The target is UPF0235 protein KBB96_19060, from Verrucomicrobiae.

Target sequence: MKLVVLAVPNASRSEISGWEDDPRAGRVLRVRIAAPPVEGKANAALRDFLAKSLGLSKAAVVLEKGDGSRVKTFRIPDGTALP

Starting antibody Fv, numbered sequentially along each chain: VH: QVQLQESGPGLVKPSETLSLTCTVSGGSIKADILYWGWIRQPPGKGLEWIGSIKYGGSPTYNPSLKSRVTISVDTSKNQFSLKMNSMTAADTAVYYCARLDDDGMGANSDRSILLFDYWGQGTLVTVSS VL: QSALTQPPSVSGAPGQRVAISCTGSSANSGGGYDIHWYQQLPRTAPKLLIYGNSDRASGVPDRFSGSQSGTSASLVITGLQPEDEADYFCQSSDSKTRYSVFGTGTKVTVL

Here is the predicted structure of the unmutated complex.
Amino acid sequence: MKLVVLAVPNASRSEISGWEDDPRAGRVLRVRIAAPPVEGKANAALRDFLAKSLGLSKAAVVLEKGDGSRVKTFRIPDGTALP
Amino acid sequence: QVQLQESGPGLVKPSETLSLTCTVSGGSIKADILYWGWIRQPPGKGLEWIGSIKYGGSPTYNPSLKSRVTISVDTSKNQFSLKMNSMTAADTAVYYCARLDDDGMGANSDRSILLFDYWGQGTLVTVSS
Amino acid sequence: QSALTQPPSVSGAPGQRVAISCTGSSANSGGGYDIHWYQQLPRTAPKLLIYGNSDRASGVPDRFSGSQSGTSASLVITGLQPEDEADYFCQSSDSKTRYSVFGTGTKVTVL
């Protein structure tokens, strides 16, 4: 299944902020990440945080689209419980 | 949902100061990666970026307008505003407020990518005696 | 700040393909800037259409596509529809200076 995330880097703490409508991607899960948006640090922190928050292995959270963008599309196992 | 609404006078006399306010609803003006901007469009013509401001930061202005423009934020009202001095007939335009999103996040991220993701409906300002 | 030049107008019959170029300095073509596109329907505010050179915004039909090569970006509309009659603007920004520049604009006319 696909999960579309709007990432907010440089946050004071990592947290899921909730669902919202985004002009670029429509319905997105807003996720704040306590990592800078450089050298892949925020991307790695985001994947790790999502895996932990969703009860998934890191390998089960696959970034499909948005490597350079704050709008990220992940593939996760079907039936994953979402917040 | 985020919404932006311009307010201010539709008519300004030559040499006077235009003052416009943009009210942001459905979101906070204090967001760290967002910028708040003003754009204008003379009737039948193209878009001209006027300037942008980030909460807690200094404004950035179009160099061609910099000497006459001030952009500021009022966090208590969740608003940002535009003042433009010394108005002339050439400044007659629709004025838009907009939200700019800094979209850059990745391995090669020494660049940042600002785009205009929400726009107000626009307000016509006519400069006439 | 770089200038972005677009043709003033393009036209096509329904079902046809039109292309809009956006040409600027070398900074537009891979010096670290993405090109975004906006559609402005008559008497409305601009709306984000394409971001990051090629990504369609939410609700944008797949007949709209964007690309970048060299010093130029392009917006292509295939299967042209009457509702596509609008003004189209490209845009780039530099987040270090925070300067933004819009293209000169292109009117698309559906014949």
């Amino acid at each position: 299944m696909k999960l579309v995330v709007l990432a907010v880097p440089n946050a004071s703490r990592s947290e899921i902020s909730g669902w919202e409508d985004d002009p670029r991607a429509g319905r997105v899960l807003r996720v704040r990440i306590a990592a800078p948006p450089v050298e892949g640090k925020a991307n790695a922190a985001l994947r790790d945080f999502l895996a932990k928050s969703l009860g998934l292995s890191k390998a089960a959270v696959v970034l499909e689209k948005g490597d350079g963008s704050r709008v990220k599309t992940f593939r996760i196992p079907d039936g994953t419980a979402l917040p | 949902q985020v919404q932006l609404q311009e307010s201010g006078p539709g008519l300004v006399k030559p040499s006077e100061t235009l003052s416009l306010t943009c009210t942001v609803s459905g979101g906070s003006i204090k967001a760290d990666i967002l910028y708040w901007g003003w754009i204008r469009q003379p009737p039948g013509k193209g878009l001209e970026w006027i300037g942008s401001i980030k909460y807690g930061g200094s404004p950035t202005y179009n160099p061609s307008l910099k000497s006459r423009v001030t952009i500021s934020v009022d966090t208590s009202k969740n608003q940002f505003s535009l003042k433009m001095n010394s108005m002339t007939a050439a400044d007659t335009a629709v004025y838009y407020c907009a939200r700019l999103d800094d979209d850059g996040m990745g391995a090669n991220s020494d660049r940042s990518i600002l785009l205009f993701d929400y726009w107000g409906q626009g307000t016509l300002v006519t400069v006439s005696s | 700040q770089s200038a972005l030049t677009q043709p003033p107008s393009v036209s096509g019959a329904p079902g046809q393909r039109v292309a809009i170029s956006c040409t600027g300095s070398s900074a537009n073509s891979g010096g670290g800037y993405d090109i975004h596109w906006y559609q402005q329907l008559p008497r409305t505010a601009p709306k984000l259409l394409i971001y990051g050179n090629s990504d369609r915004a939410s609700g944008v039909p797949d007949r709209f596509s964007g690309s970048q090569s060299g010093t130029s970006a392009s917006l292509v509309i295939t299967g042209l529809q009457p509702e596509d009659e609008a003004d189209y603007f490209c845009q780039s920004s530099d987040s270090k200076t925070r300067y933004s520049v819009f293209g000169t604009g292109t009117k698309v006319t559906v014949l």

All structures and binding effects here are model predictions, and experiments might show something different.

The first mutant changed heavy-chain M to I at position 105, in CDR-H3, and predicted affinity fell. M105 had nestled among target A7, P9, P37, A42, L46, R70 and K72, with its backbone hydrogen-bonded to G68, S69 and K72. The mutant could not be placed reliably on the target. Isoleucine is also hydrophobic, but its shorter, branched shape may not reach into a pocket that suits flexible methionine. M105 stayed.

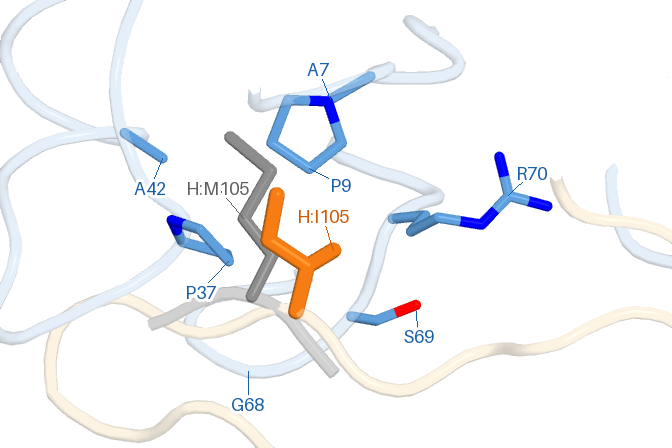
Heavy-chain M to I at position 105 beside target A7, P9, P37 and A42, with the old side chain gray, the new one orange and the target blue. Only one of the repeated predictions is pictured each time, with dashes for its possible hydrogen bonds; the text goes by what most predictions agree on, which may be fewer bonds.

Heavy-chain G to H at position 106, together with light-chain S to P at position 58, was computed to be unfavorable. Both original residues had made backbone hydrogen bonds, G106 with target G40, and S58, in CDR-L2, with target P23 and R24. No dependable complex emerged. Histidine might crowd a close backbone approach, and proline lacks an amide hydrogen to donate, so either could have been responsible. Neither was kept.

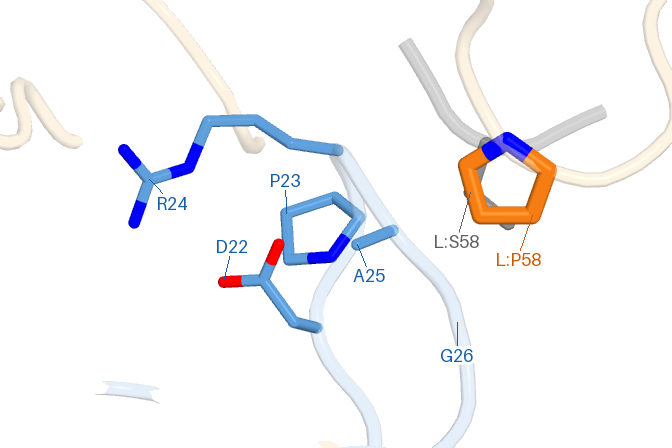
Light-chain S to P at position 58, near target P23, R24 and A25.

Two light-chain replacements, S to F at position 58 and R to G at position 98, were predicted to be beneficial, and this mutant became the best design so far. F58 preserved the backbone bonds and lay against target G26 as well as A25, while heavy-chain G106 gained a backbone bond with target P37. Position 98, in CDR-L3, had no lasting target contact either way. The ring's wider coverage is a plausible explanation, though its effect was not isolated.

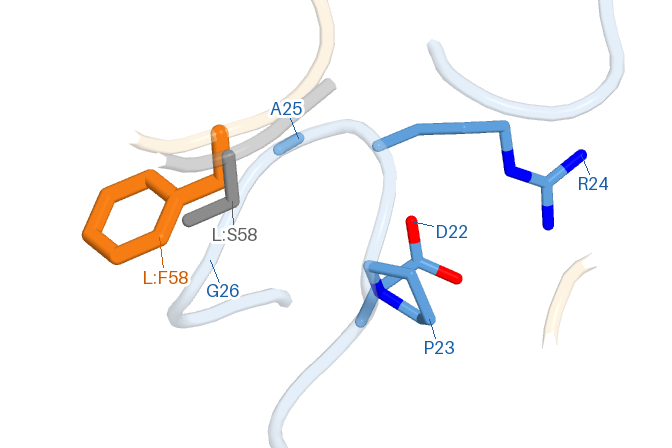
Light-chain S to F at position 58, near target P23, R24, A25 and G26.

With heavy-chain G to Y at position 104, predicted affinity rose sharply, and the replacement was carried forward. Glycine had only grazed target P37, G68 and R70, whereas tyrosine rested against G68. Further along CDR-H3, M105 reached target N43 and N108 formed a backbone bond with target E39, although S109 left target V38. Giving up a flexible glycine may have helped settle the loop.

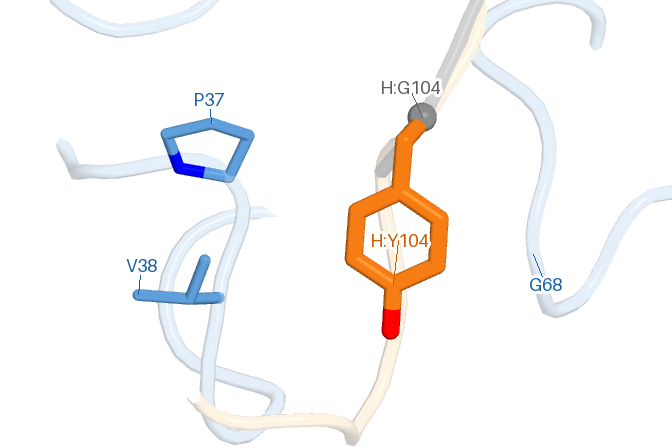
Heavy-chain G to Y at position 104, near target P37, V38 and G68.

Heavy-chain Y to S at position 118, paired with light-chain D to I at position 55, was predicted to be neutral. Y118 had touched target P23 and hydrogen-bonded to the backbone of D21, while serine merely brushed P23. D55 had been only loosely near target K65, and isoleucine made no persistent contact. Light-chain L48 picked up target R24 as F58 lost its backbone bond with P23. These contacts seemed expendable or offset, and the best design so far stood.

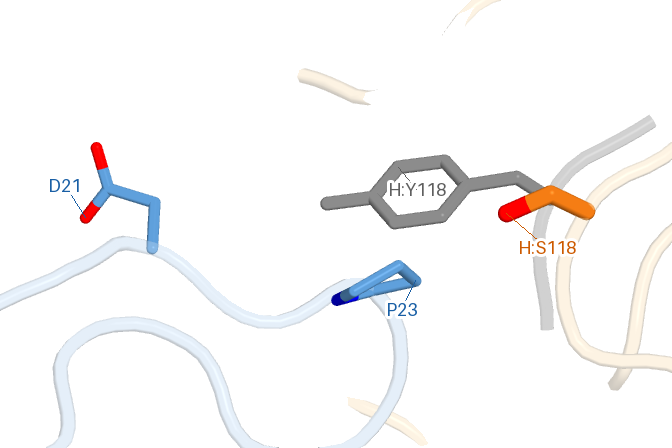
Heavy-chain Y to S at position 118, near target D21 and P23.

The mutant combining heavy-chain A to H at position 107 with light-chain Y to W at position 51 was much more likely to bind, by the model, and both replacements were adopted. H107 kept alanine's backbone bond with target E39, leaned on G40 and hydrogen-bonded to D67, an acid well suited to histidine's polar ring. In the framework, the larger W51 ring covered target V71 in addition to R24. Either could account for the gain, which came even as heavy-chain Y104 eased away from target G68.

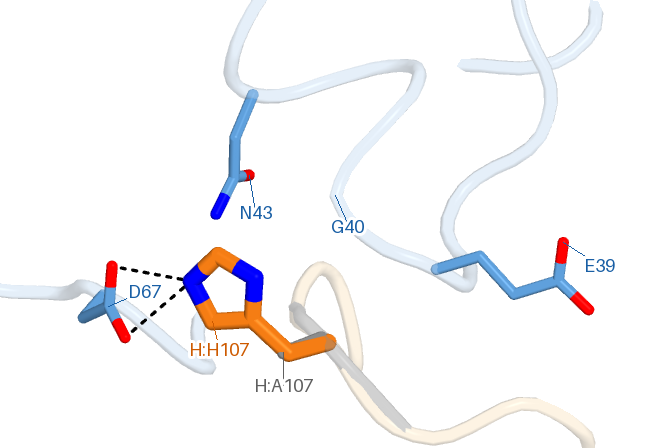
Heavy-chain A to H at position 107, near target E39, G40, N43 and D67.

Predicted affinity fell steeply with heavy-chain Y to F at position 104 and G to T at position 106. F104 pressed against target P37 and V38, which tyrosine had only skimmed. T106 touched target G68 and kept glycine's backbone bond with P37, but lost those with E39 and G40. H107 also let go of target D67, and N108 and S109 of target E39. A branched side chain at 106 may have distorted the loop, though the missing tyrosine hydroxyl could also matter. The pair was dropped.

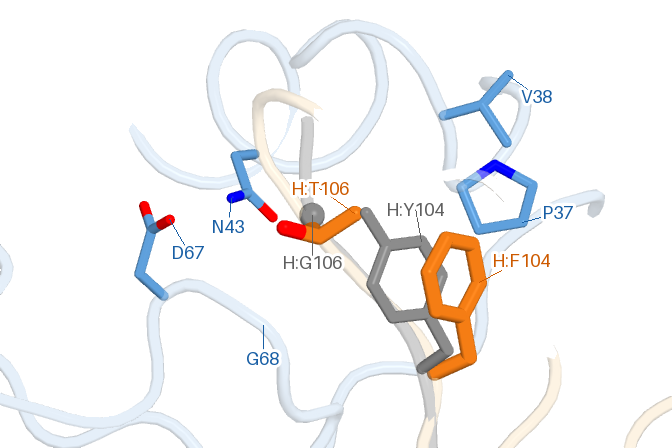
Heavy-chain Y to F at position 104 and G to T at position 106, near target P37, V38, D67 and G68.

Heavy-chain D to G at position 102 was computed to be strongly unfavorable and was not kept. D102 had bonded to target R70 only through its backbone. Glycine lost that bond, and heavy-chain N108 and S109 came away from target E39. Such distant effects suggest that the aspartate supported the shape of CDR-H3.

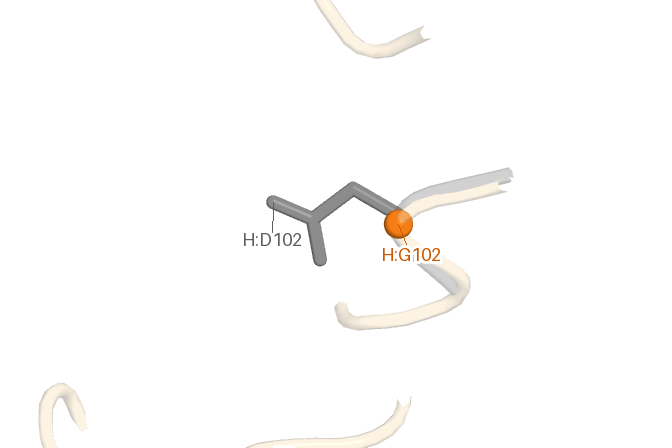
Heavy-chain D to G at position 102, with no target residue near enough to draw.

Heavy-chain D to R at position 102, with light-chain F to L at position 58, was predicted to be highly deleterious. L58 retained its backbone bonds and its contact with target G26, but not A25. R102 still bonded to target R70, yet heavy-chain D103 lost its backbone pairing with R70, and N108 and S109 again left target E39. This fit a structural role for aspartate, although leucine may have contributed. D102 and F58 remained.

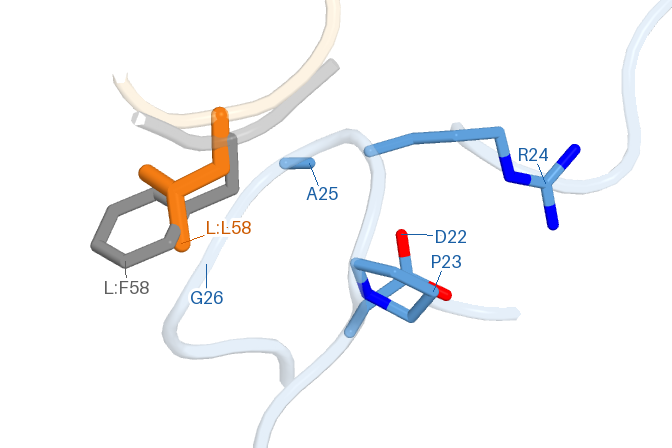
Light-chain F to L at position 58, near target P23, R24, A25 and G26.

Predicted affinity was essentially unchanged by heavy-chain Y to I at position 118. Isoleucine lay against target P23 as tyrosine had, and heavy-chain D103 and light-chain L48 gained packing against target R24. Like the earlier serine, this suggested that an aromatic ring was unnecessary here. With no clear gain, Y118 stayed.

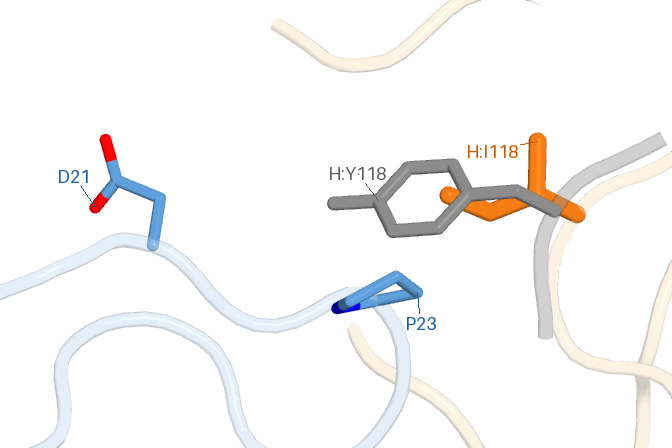
Heavy-chain Y to I at position 118, near target D21 and P23.

Heavy-chain D to S at position 103 and D to N at position 117 together made binding less likely, by the model. S103 offered target R24 a hydrogen bond in place of a salt bridge and no longer reached target S69 with its side chain. N117 kept its contact with target P23 and added a hydrogen bond to D22. Meanwhile, heavy-chain D101 lost its salt bridge with target R70, and M105 slipped from target L46 and K72. Removing charge beside the arginines was the likelier cause, and both aspartates were retained.

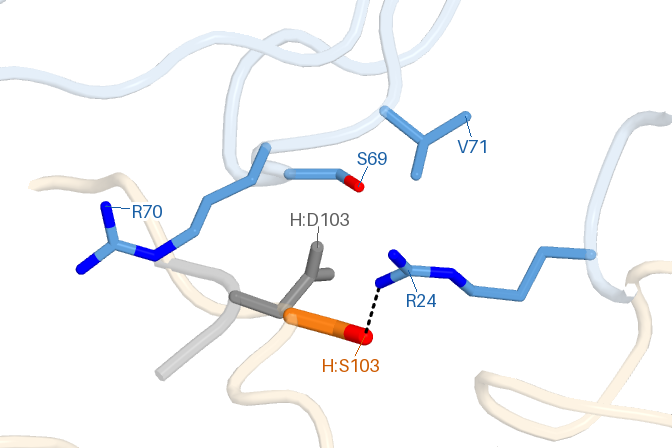
Heavy-chain D to S at position 103, near target R24, S69 and R70.

Heavy-chain D to N at position 101 was predicted to be deleterious. Salt bridges with target R24 and R70 gave way to a hydrogen bond with R70 alone. Because asparagine has nearly the same shape as aspartate, this pointed to the negative charge itself. D101 stayed.

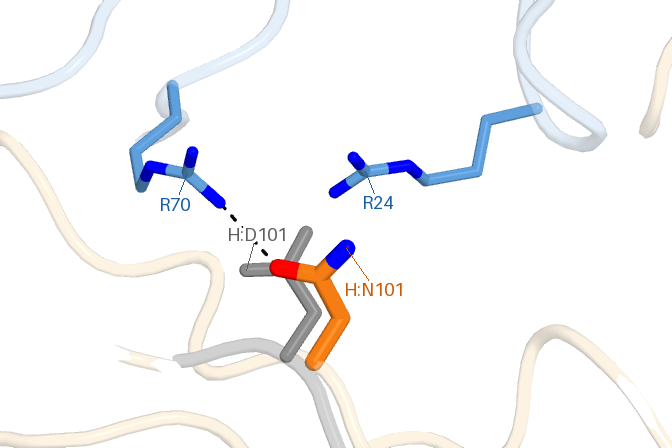
Heavy-chain D to N at position 101, near target R24 and R70.

For light-chain W to E at position 51 and D to Y at position 55, predicted affinity fell a long way. W51 had covered target R24 and V71, and D55 had by now formed a salt bridge with target K65. The mutant's placement was too uncertain to read new contacts, but losing the broad ring, the charge pair or both could explain the result. It was set aside.

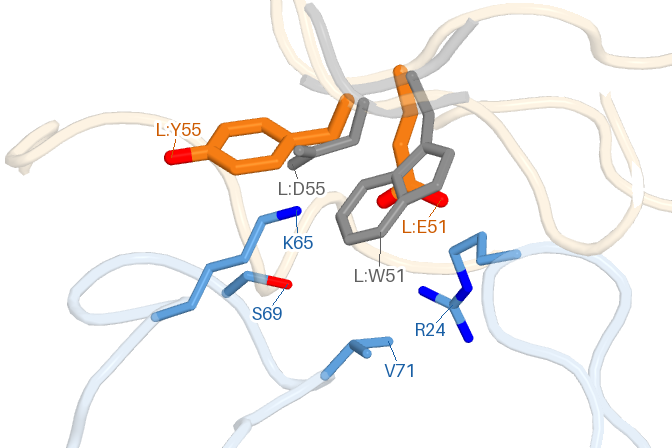
Light-chain W to E at position 51 and D to Y at position 55, laid onto the earlier design's pose near target R24, K65 and V71.

Heavy-chain H to Q at position 107, alongside S to W at position 109, was computed to be unfavorable and was not adopted. Q107 held the backbone bond with target E39 but lost histidine's contacts with G40 and D67. W109 simply touched target E39, as serine had. Heavy-chain Y104 returned to target G68, apparently without making up the difference.

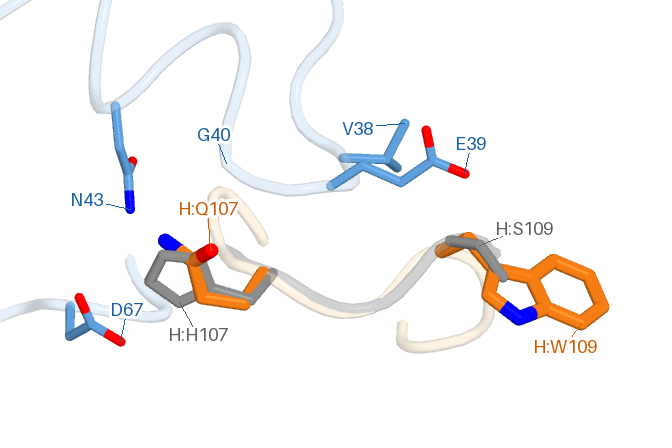
Heavy-chain H to Q at position 107 and S to W at position 109, near target E39, G40 and D67.

The mutant with heavy-chain D to G at position 101 and N to D at position 108 was far less likely to bind, by the model. G101 lost the salt bridges with target R24 and R70, although heavy-chain D102 took over the one with R70. D108 gave up asparagine's backbone bond with target E39, perhaps because the two acids repelled. Both replacements were discarded.

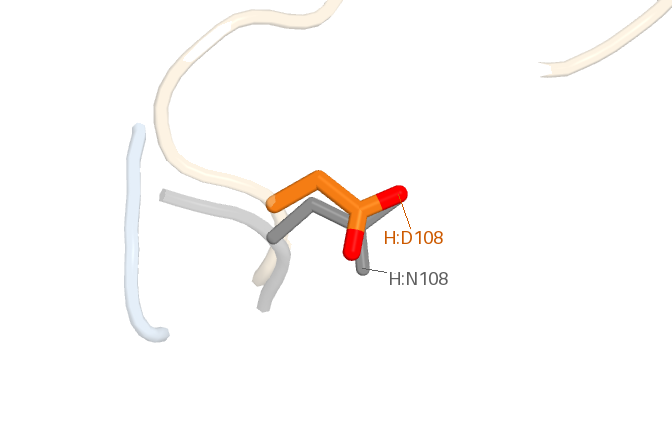
Heavy-chain N to D at position 108, with no target residue near enough to draw.

Heavy-chain D to E at position 102 and Y to W at position 104 were predicted to be strongly deleterious as a pair. E102 kept the charge and the backbone bond to target R70, and W104 settled against target P37 and V38. However, heavy-chain D103 lost its backbone pairing with target R70, H107 its bond to D67, and N108 its bond with E39. Either larger side chain may have displaced the loop, and neither was kept.

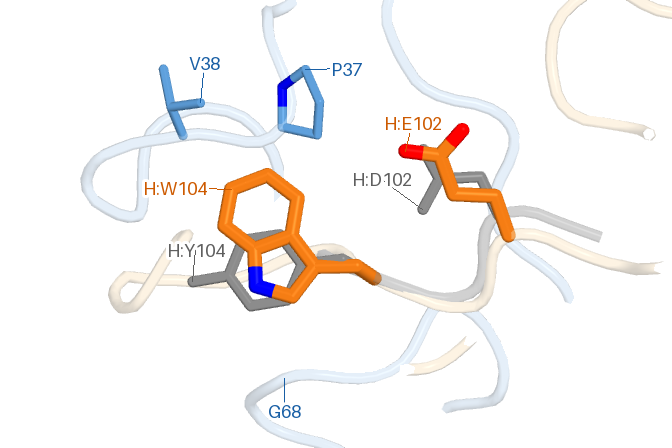
Heavy-chain D to E at position 102 and Y to W at position 104, near target P37, V38 and G68.

When heavy-chain H became Y at position 107, predicted affinity fell. Tyrosine lay against target E39, G40 and D67 but made no hydrogen bond to D67, and heavy-chain N108 and S109 lost hold of E39. As with glutamine, the result suggested that histidine's particular size and bonding geometry suited this spot. H107 stayed.

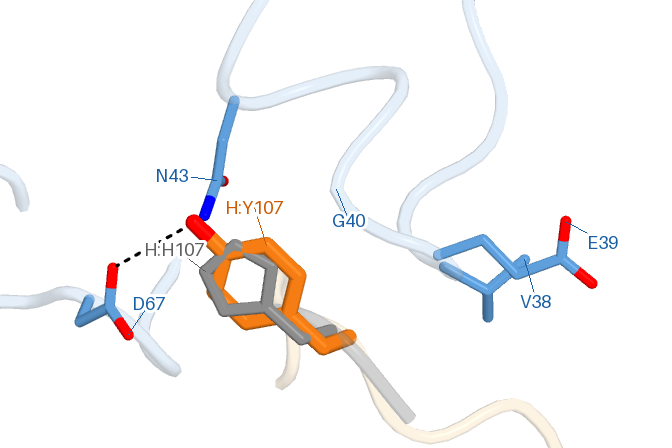
Heavy-chain H to Y at position 107, near target E39, G40 and D67.

The best design overall carried heavy-chain Y104 and H107 with light-chain W51, F58 and G98. It had a confidently modelled interface and was predicted to bind far better than the starting antibody.

Final sequence: VH: QVQLQESGPGLVKPSETLSLTCTVSGGSIKADILYWGWIRQPPGKGLEWIGSIKYGGSPTYNPSLKSRVTISVDTSKNQFSLKMNSMTAADTAVYYCARLDDDYMGHNSDRSILLFDYWGQGTLVTVSS VL: QSALTQPPSVSGAPGQRVAISCTGSSANSGGGYDIHWYQQLPRTAPKLLIWGNSDRAFGVPDRFSGSQSGTSASLVITGLQPEDEADYFCQSSDSKTGYSVFGTGTKVTVL

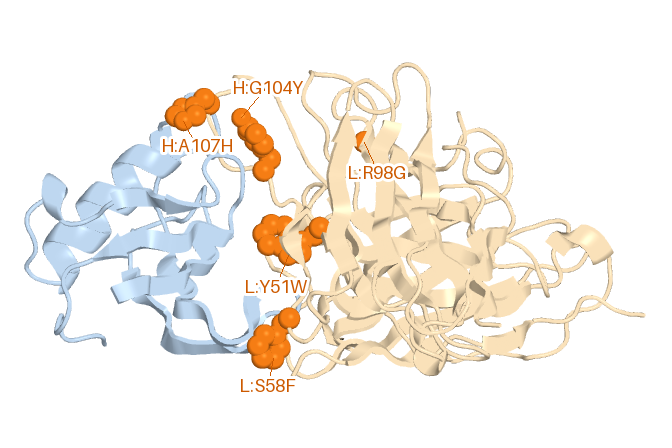
The final complex, with the target pale blue, the antibody pale orange and the side chains that differ from the start as orange spheres.

Against this target, the predictions favor an interface carried mainly by CDR-H3. On the heavy chain, they favor methionine at 105 for the hydrophobic pocket, aspartates at 101 and 103 for target R24 and R70, and aspartate at 102, probably for loop shape. Tyrosine at 104, glycine at 106, histidine at 107 and asparagine at 108 accompanied a close fit along target P37 to G40, with histidine reaching D67. On the light chain, the favored design placed large rings at 51, against target R24 and V71, and at 58, against A25 and G26, though neither was tested alone. Heavy-chain 118 appeared tolerant.

The predictions argue against branching at heavy-chain 105, removing charge beside the target arginines, and disturbing the loop's backbone bonds with target E39. Extra packing from a bulkier side chain did not compensate when those hydrogen bonds were lost.